The starting design is a 77-residue minibinder that lays its third and fourth helices, and the loop between them, against UPF0502 protein Acid_1185 from Solibacter usitatus.

Starting design: MDVEKILRKFGFTDEEIAEVLKLIADADDDGDEYRRLRRRYYLRFRRRYYGRMRNSKEDDDDGFRLLQYLGYLARRR

Target: MDWQLDAAELRVLGALMEKEATTPDYYPMSLNALVNACNQKSNREPVVNFDEETVETALHELRAKGLSSRISGESRVPKHEQRFVEKFNLGRREAAVMCVLMLRGPQTVGELRGRTERIFTFDDLEGVESTLQRLAEIGFVKKLPRQTGYKEQRWAQLLAGDIEVAEEAAPAMMERGASDRDRIAALEEEVAELKRAFEQFRRNFE

Co-folded model of the target and the binder:
Amino acid sequence: MDWQLDAAELRVLGALMEKEATTPDYYPMSLNALVNACNQKSNREPVVNFDEETVETALHELRAKGLSSRISGESRVPKHEQRFVEKFNLGRREAAVMCVLMLRGPQTVGELRGRTERIFTFDDLEGVESTLQRLAEIGFVKKLPRQTGYKEQRWAQLLAGDIEVAEEAAPAMMERGASDRDRIAALEEEVAELKRAFEQFRRNFE
Amino acid sequence: MDVEKILRKFGFTDEEIAEVLKLIADADDDGDEYRRLRRRYYLRFRRRYYGRMRNSKEDDDDGFRLLQYLGYLARRR
């Protein structure tokens, strides 16, 4: 992909994805409804106060990138839809995780499980981790370097470019102790298993 | 994917299924009537999909992918 989203585009795209999944009776969305969705005080990090011009400009840029459509159907008011999920052939799990990362910024695996519940209910943390690994393989997310004093690493979307908050902290692996080593070893085993599963999946589509 | 089987799962009648299959087969026809009908059936399937899948632990990847495909057909130029 040859584009990078700014903050308004990211928020607008995430809001469209969220409302499609959680309130489908009110989707596709008018500009006014989308502004309100972007500016919600709940399920948004940070809380913003975009005006209609900001959201409309973001929608224009998203359409130019093939990530949204403007619909002038039977309604007299134009409506807007996301095209991100279809463009990249994402499943429900991938769409749910990306939606939360777009709306709330970097998240731990535990936070993602809880915050995706309204969109897709994961049975356990392993399902979230597996989904994140698949998204990382296609270049949509990365695991951030751990910051000193934090218990768990966070994952971030890459659609808006790299996340700068993590750059100032050296990886705190030496400062964390044995439990982090045990977690890293477990994750390395899961990555190896995922690589094997991915090769089997790829062969089934060849 | 078996489109007919998926549509039945989500409550489509034989008549509705026949119409959706015709709209898929005629995907290259971009007349206003066909575009309007593709959008209508896309919205109908979407309502049925989210009506069944809302708050569900059911893992239905085929239904979700059909939803995305019908949306693609309704939105393409």

All structures and binding effects here are computed estimates, untested by experiment.

On binder helix 3, Arg39, Arg46 and Tyr50 meet a patch where target Glu20 and Glu81 lie among the less polar Pro24, Tyr27 and Ile71. The binder's loop reaches target Arg92 and Arg93, and helix 4 runs past target Val85, Glu86 and Asn89. Below, residues belong to the binder unless marked as the target's, and the parent sequence is the best design so far.

The first design is p.Asp32Glu/p.Tyr42Arg/p.Arg46Met/p.Tyr72Arg. Originally, Asp32 has no stable contact, Tyr42 grazes target Glu20 and Glu81, Arg46 engages target Tyr27 and Glu81, and the Tyr72 backbone hydrogen-bonds to target Glu86. This mutant should bind more avidly than the start, and becomes the parent sequence. Arg42 now forms salt bridges with target Glu20 and Glu81, Met46 packs against target Glu20 and Tyr27, and Arg72 rests on target Glu86. Nearby, Leu43 gains target Pro28 and Arg47 gains target Pro24. Dividing charge pairing and packing between positions 42 and 46 may help, though no swap is isolated.

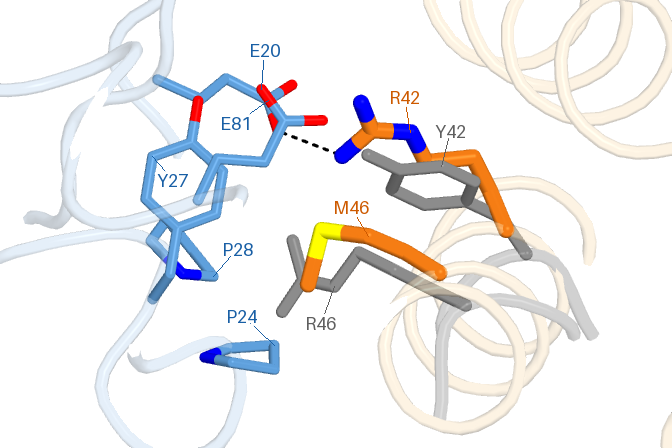
The p.Arg46Met/p.Tyr42Arg swaps, with old side chains gray, new ones orange, and target residues including Glu20, Tyr27 and Glu81 blue. Each close-up shows one of several predicted models, with close polar atoms joined by dashes; a bond that most other predictions lack is treated as absent in the text.

Next, p.Met46Arg/p.Gln68Arg replaces that methionine and a glutamine lying against target Glu86. Predicted affinity worsens. Arg68 adds hydrogen bonds to target Asn89 and Leu90, and Arg46 pairs with target Glu20 and Glu81, but Arg47 loses target Pro24 and Tyr27, and Arg42 approaches target Arg83. Crowded positive charge may outweigh the new bonds.

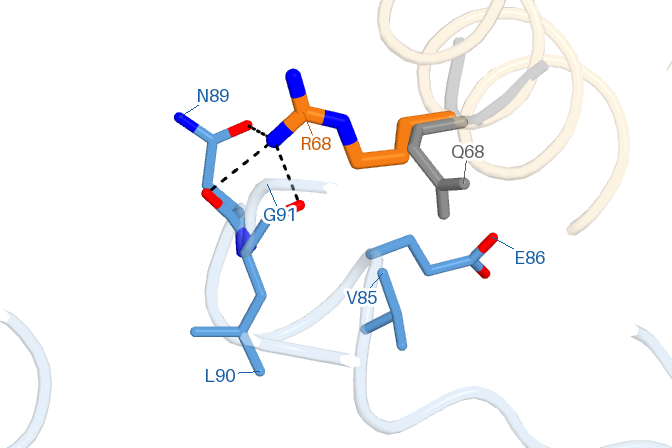
The p.Gln68Arg swap beside target Val85, Glu86, Asn89 and Leu90.

In p.Arg39Ile/p.Arg42Tyr/p.Gln68Ser/p.Gly71Asn, the outgoing Arg39 touches target Ile71, Arg42 bridges target Glu20 and Glu81, and Gln68 and Gly71 border target Glu86. The expected effect is reduced binding. Ser68 keeps its contact, but Ile39 finds no lasting partner, and Tyr42 and Asn71 only skim the surface. The lost salt bridges are a plausible cause.

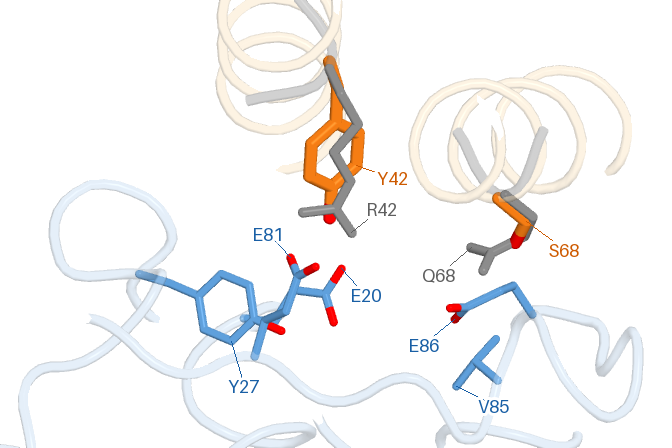
The p.Arg42Tyr/p.Gln68Ser swaps near target Glu20, Glu81 and Glu86.

With p.Leu43Arg/p.Asp59Ala, the design changes a leucine on target Pro28 and an aspartate that pairs with target Arg93 and touches target Phe120. My read is probably no real difference in predicted affinity, so the parent sequence stays. Arg43 makes no stable contact, and Ala59 keeps only target Phe120. Gains elsewhere, including a salt bridge from Arg47 to target Asp25, may compensate.

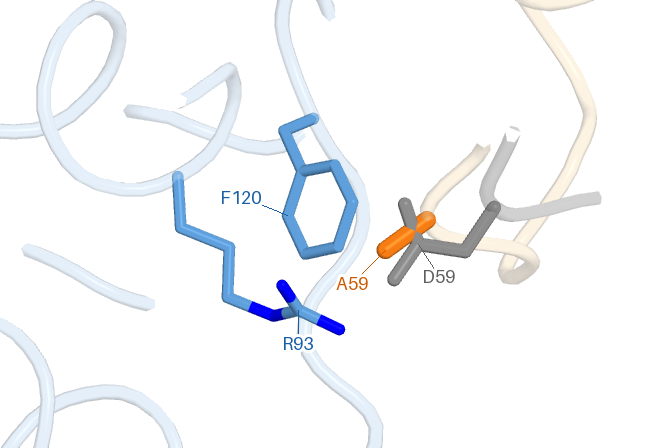
The p.Asp59Ala swap with target Arg93 and Phe120.

The p.Arg40Lys/p.Gln68Asn design alters an arginine with no lasting contact and shortens the glutamine on target Glu86. It should bind more avidly than the parent sequence, and both swaps carry forward. Asn68 packs against target Val85 and Glu86 and hydrogen-bonds to target Asn89 and the target Leu90 backbone. Since Lys40 stays unengaged, the shorter amide's fit is the likelier explanation. Elsewhere, Tyr49 gains target Arg92 and Asp61 pairs with target Arg93.

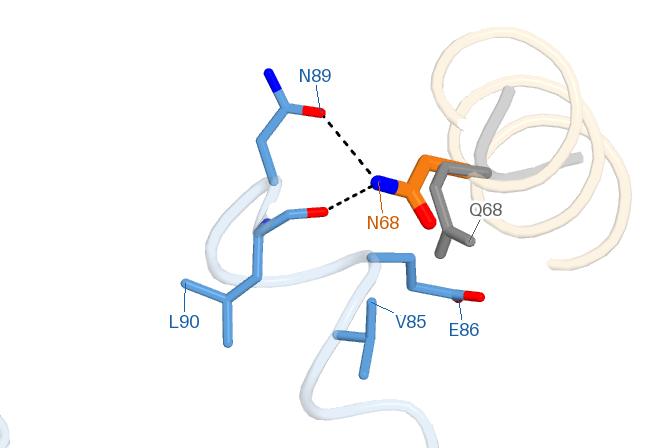
The p.Gln68Asn swap among target Val85, Glu86, Asn89 and Leu90.

Before p.Glu33Gly/p.Arg39Tyr/p.Met46Arg/p.Phe64Tyr, Glu33 is unengaged, Arg39 touches target Ile71, Met46 covers target Glu20, Pro24 and Tyr27, and Phe64 covers target Val85, Gly91 and Arg92. Modelled affinity worsens sharply. Tyr64 retains the ring's contacts, but the binder shifts, parting Arg42 from target Glu20 and Arg47 from target Pro24. Arg46 is again a suspect, although any of these swaps could contribute.

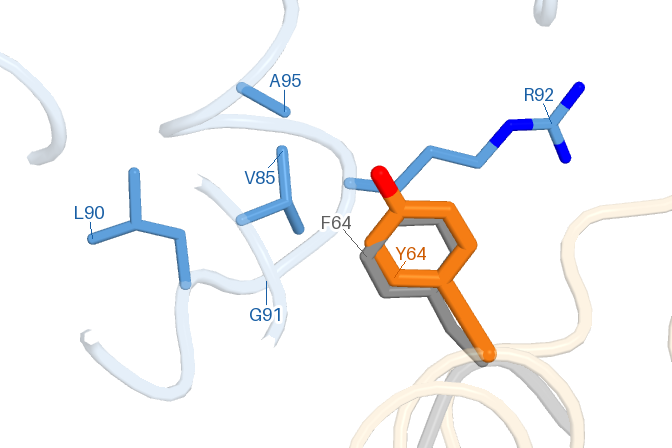
The p.Phe64Tyr swap against target Val85, Gly91 and Arg92.

The p.Leu43His/p.Asp61Glu design changes the leucine on target Pro28 and lengthens the acid paired with target Arg93. Its computed effect is to reduce binding greatly. The binder cannot be placed reliably, so contacts offer no explanation.

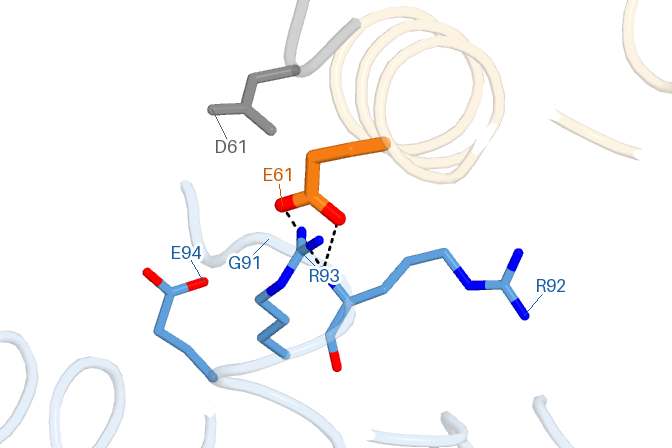
The p.Asp61Glu swap near target Arg92 and Arg93, with the old binder overlaid on the new pose.

In p.Asn55Gln/p.Phe64Asp/p.Asn68Tyr/p.Arg72Asn, Asn55 has no stable partner, while Phe64, Asn68 and Arg72 together hold the target stretch from Val85 to Arg92. I read the prediction as a probable large loss of affinity. The binder sits differently, with Asp64 pairing with target Arg93, Tyr68 reaching target Glu94, and Asn72 bonding to target Asn89. These positions abandon target Val85 and Glu86, which may cost more than the new contacts return.

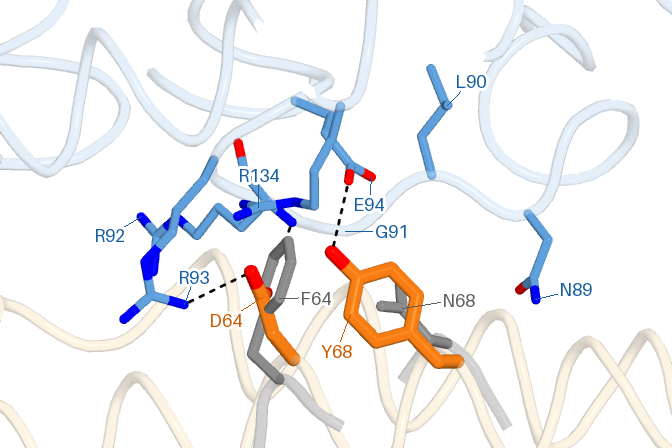
The p.Asn68Tyr/p.Phe64Asp swaps by target Asn89 through Glu94, with the old binder overlaid on the new pose.

Then p.Met46Arg/p.Lys57Arg replaces the methionine over target Glu20, Pro24 and Tyr27 and a loop lysine contacting target Thr121 and Asp123. The mutant should bind less avidly than the parent sequence. Arg46 trades packing for salt bridges, Arg47 again loses target Pro24, and Arg57 keeps only target Thr121. Despite its acids, the patch facing position 46 seems to prefer a flexible nonpolar chain.

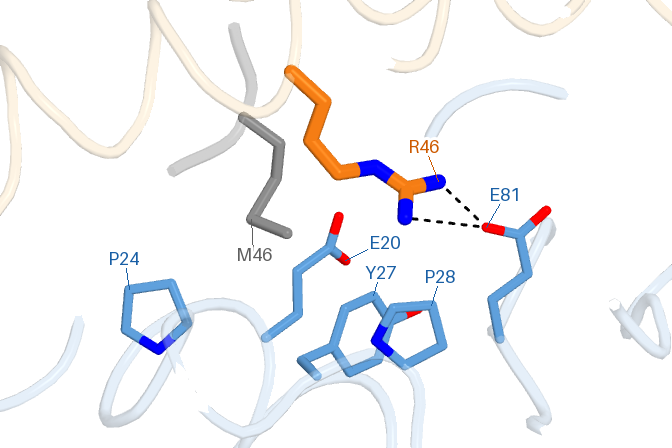
The p.Met46Arg swap with target Glu20, Pro24, Tyr27 and Glu81.

The p.Asp61Glu/p.Arg72Lys design conserves the charges facing target Arg93 and Glu86, respectively. Predicted affinity falls. Both new residues keep those partners, but Lys72 gains a hydrogen bond to target Asn89 while Asn68 loses its own, perhaps a poor exchange. Because Glu61 docks here, His43 looks the likelier cause of the earlier unreliable placement.

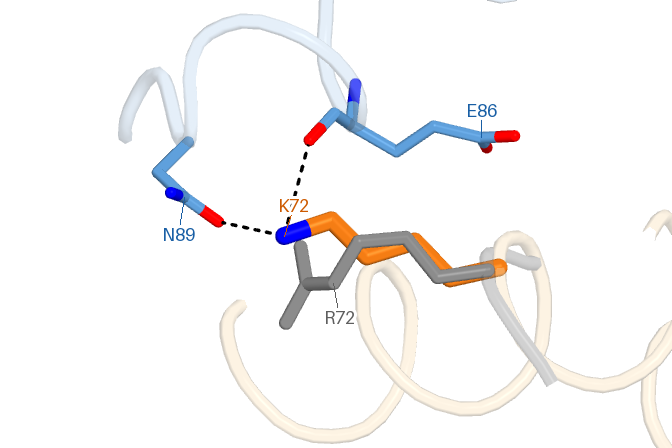
The p.Arg72Lys swap beside target Glu86 and Asn89.

In p.Lys57Arg/p.Phe64Gln, the old lysine meets target Thr121 and Asp123, and the old ring covers target Val85, Gly91 and Arg92. The expected effect is improved binding, and this becomes the parent sequence. Arg57 keeps the lysine's contacts, and Gln64 stays on target Gly91 and Arg92. The Glu58 backbone regains its hydrogen bond to target Arg92, as does Arg65 to the target Asn89 backbone. A flexible amide may let this target stretch settle closer, but neither swap is tested alone.

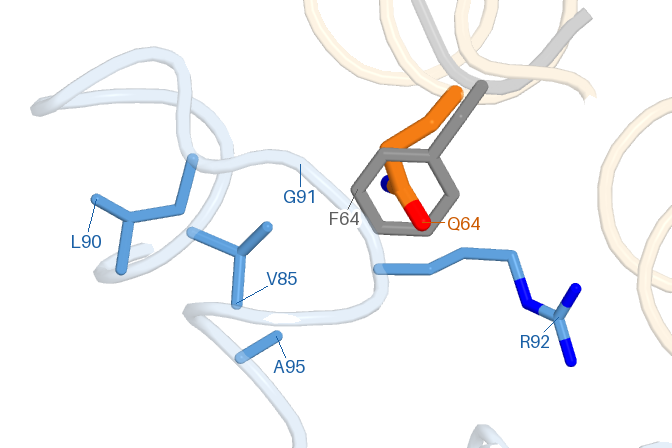
The p.Phe64Gln swap near target Val85, Gly91 and Arg92.

The p.Arg8Lys/p.Asp59Ile design changes an unengaged helix 1 arginine and the loop aspartate paired with target Arg93. My read is probably a large loss in modelled affinity. Ile59 lies against target Arg92, the binder shifts, and Arg39 and Met46 lose packing. Alanine was tolerated at 59 in another combination, so branched bulk may matter more than the missing charge.

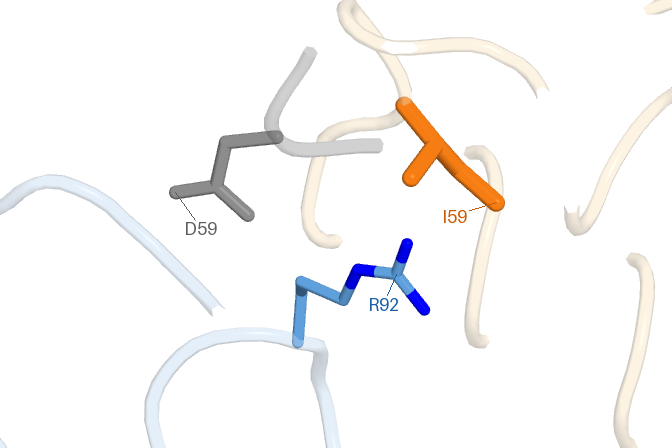
The p.Asp59Ile swap at target Arg92, with the old binder overlaid on the new pose.

Before p.Arg47Lys/p.Gly71Tyr, Arg47 hydrogen-bonds to the backbone of target Pro24 and Tyr27, and Gly71 just brushes target Glu86. This mutant should bind far less avidly than the parent sequence. Lys47 still touches target Pro24 but lacks those bonds. Tyr71 reaches target Glu20, Glu81, Arg83 and Glu86, while Tyr49, Arg65 and Asn68 each give up contact. Both the missing guanidinium group and a ring wedged under helix 4 could be responsible.

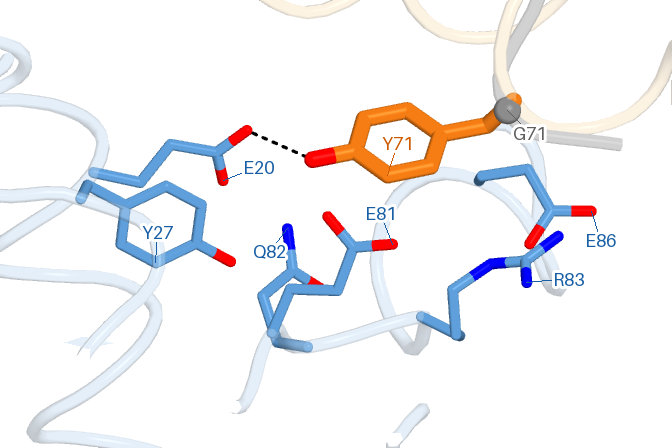
The p.Gly71Tyr swap among target Glu20, Glu81, Arg83 and Glu86.

In p.Leu7Phe/p.Met53Trp/p.Gln64Phe/p.Asn68Arg, Leu7 has no lasting contact, Met53 and Gln64 lean on target Arg92, and Asn68 bonds to target Asn89 and Leu90. Computed affinity worsens greatly. No dependable arrangement emerges, so crowding by the larger side chains is only a guess.

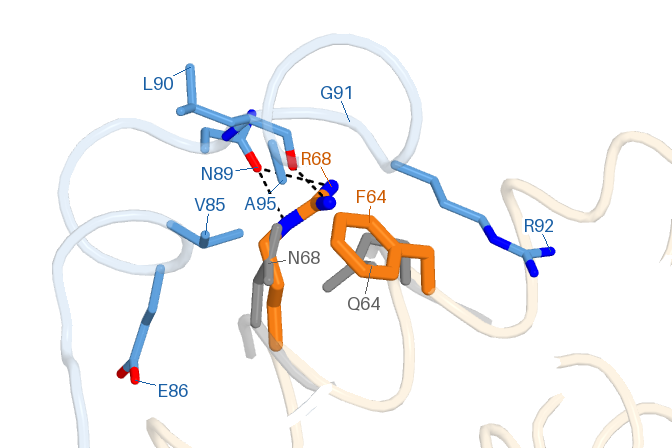
The p.Asn68Arg/p.Gln64Phe swaps with target Val85, Glu86, Asn89 and Arg92.

The p.Met46Tyr/p.Gln64Met/p.Asn68His/p.Arg75Lys design replaces the methionine on target Pro24 and Tyr27, the amides along target Val85 to Arg92, and an arginine that touches target Arg83 and pairs with target Glu86. Its predicted effect is to reduce binding severely. The placement is too uncertain to show which swap matters.

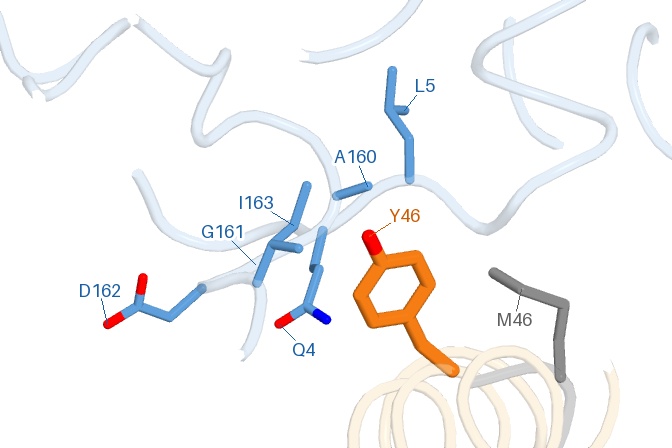
The p.Met46Tyr swap near target Gln4, Leu5 and Ile163, with the old binder overlaid on the new pose.

With p.Gly71Glu/p.Arg72Asn, both outgoing residues face target Glu86, the glycine lightly and the arginine through packing and a bond to its backbone. I expect a probable large loss of affinity. The model settles on no trustworthy position. Repulsion from target Glu86 is plausible, but no contacts confirm it.

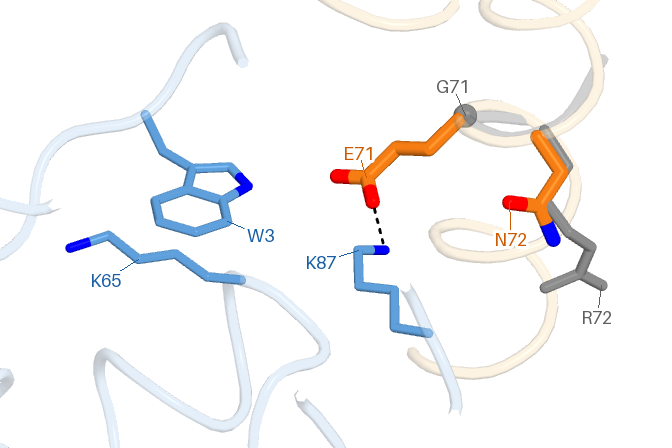
The p.Gly71Glu/p.Arg72Asn swaps near target Trp3, Lys65 and Lys87, with the old binder overlaid on the new pose.

In p.Arg42Lys/p.Tyr50Lys, the old arginine bridges target Glu81 and Glu86, and the tyrosine covers target Glu20, Ala21 and Pro24. The mutant should bind less avidly than the parent sequence. Lys42 pairs only with target Glu81, Lys50 misses target Ala21, and Arg39 and Met46 lose packing. Lysine probably reproduces neither arginine's forked reach nor the ring's broad face.

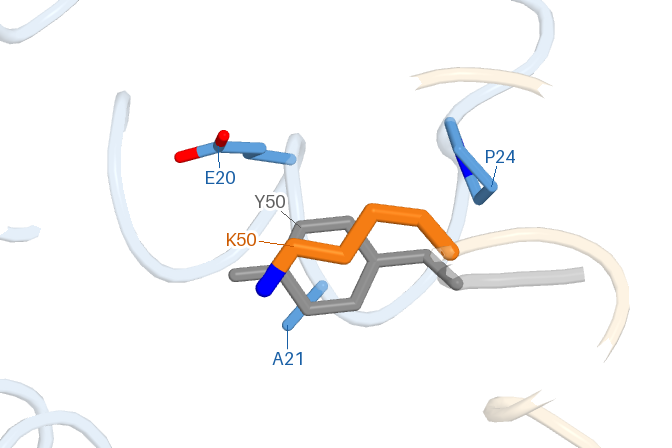
The p.Tyr50Lys swap against target Glu20, Ala21 and Pro24.

The best design overall is the one that adds p.Lys57Arg/p.Phe64Gln. It has a confidently modelled interface and is predicted to bind far better than the start, from which it differs by p.Asp32Glu/p.Arg40Lys/p.Tyr42Arg/p.Arg46Met/p.Lys57Arg/p.Phe64Gln/p.Gln68Asn/p.Tyr72Arg.

Final design: MDVEKILRKFGFTDEEIAEVLKLIADADDDGEEYRRLRRKYRLRFMRRYYGRMRNSREDDDDGQRLLNYLGRLARRR

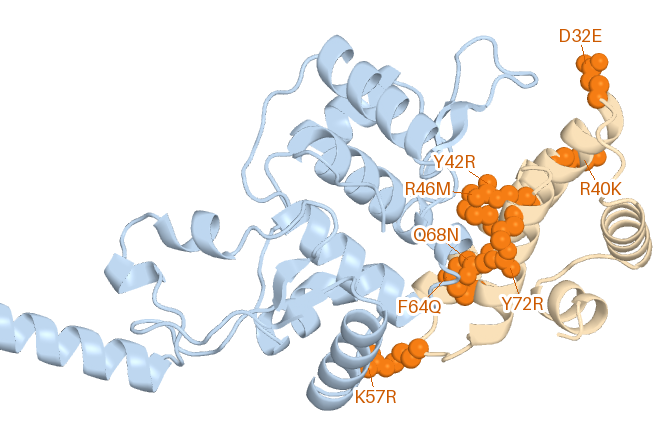
The final complex, with the target pale blue, the binder pale orange, and side chains that differ from the start as orange spheres.

On helix 3, the predictions favor arginine at 42 for the acids around target Glu81, methionine at 46 to pack over target Pro24 and Tyr27, and arginine at 47 to bond with their backbone, flanked by Leu43 and Tyr50. Around the loop they favor complementary charges, with Arg57 facing target Asp123, and Asp59 and Asp61 facing target Arg93, although the charge at 59 may be dispensable. On helix 4 they favor neutral amides at 64 and 68, glycine at 71, and arginine at 72 against target Glu86.

They disfavor arginine at 46, isoleucine at 59, large residues at 68, bulk or negative charge at 71, and lysine in place of the interface arginines. These preferences are inferred from combined swaps, and the recurring warning is that a side chain can gain contacts of its own while its neighbors lose theirs.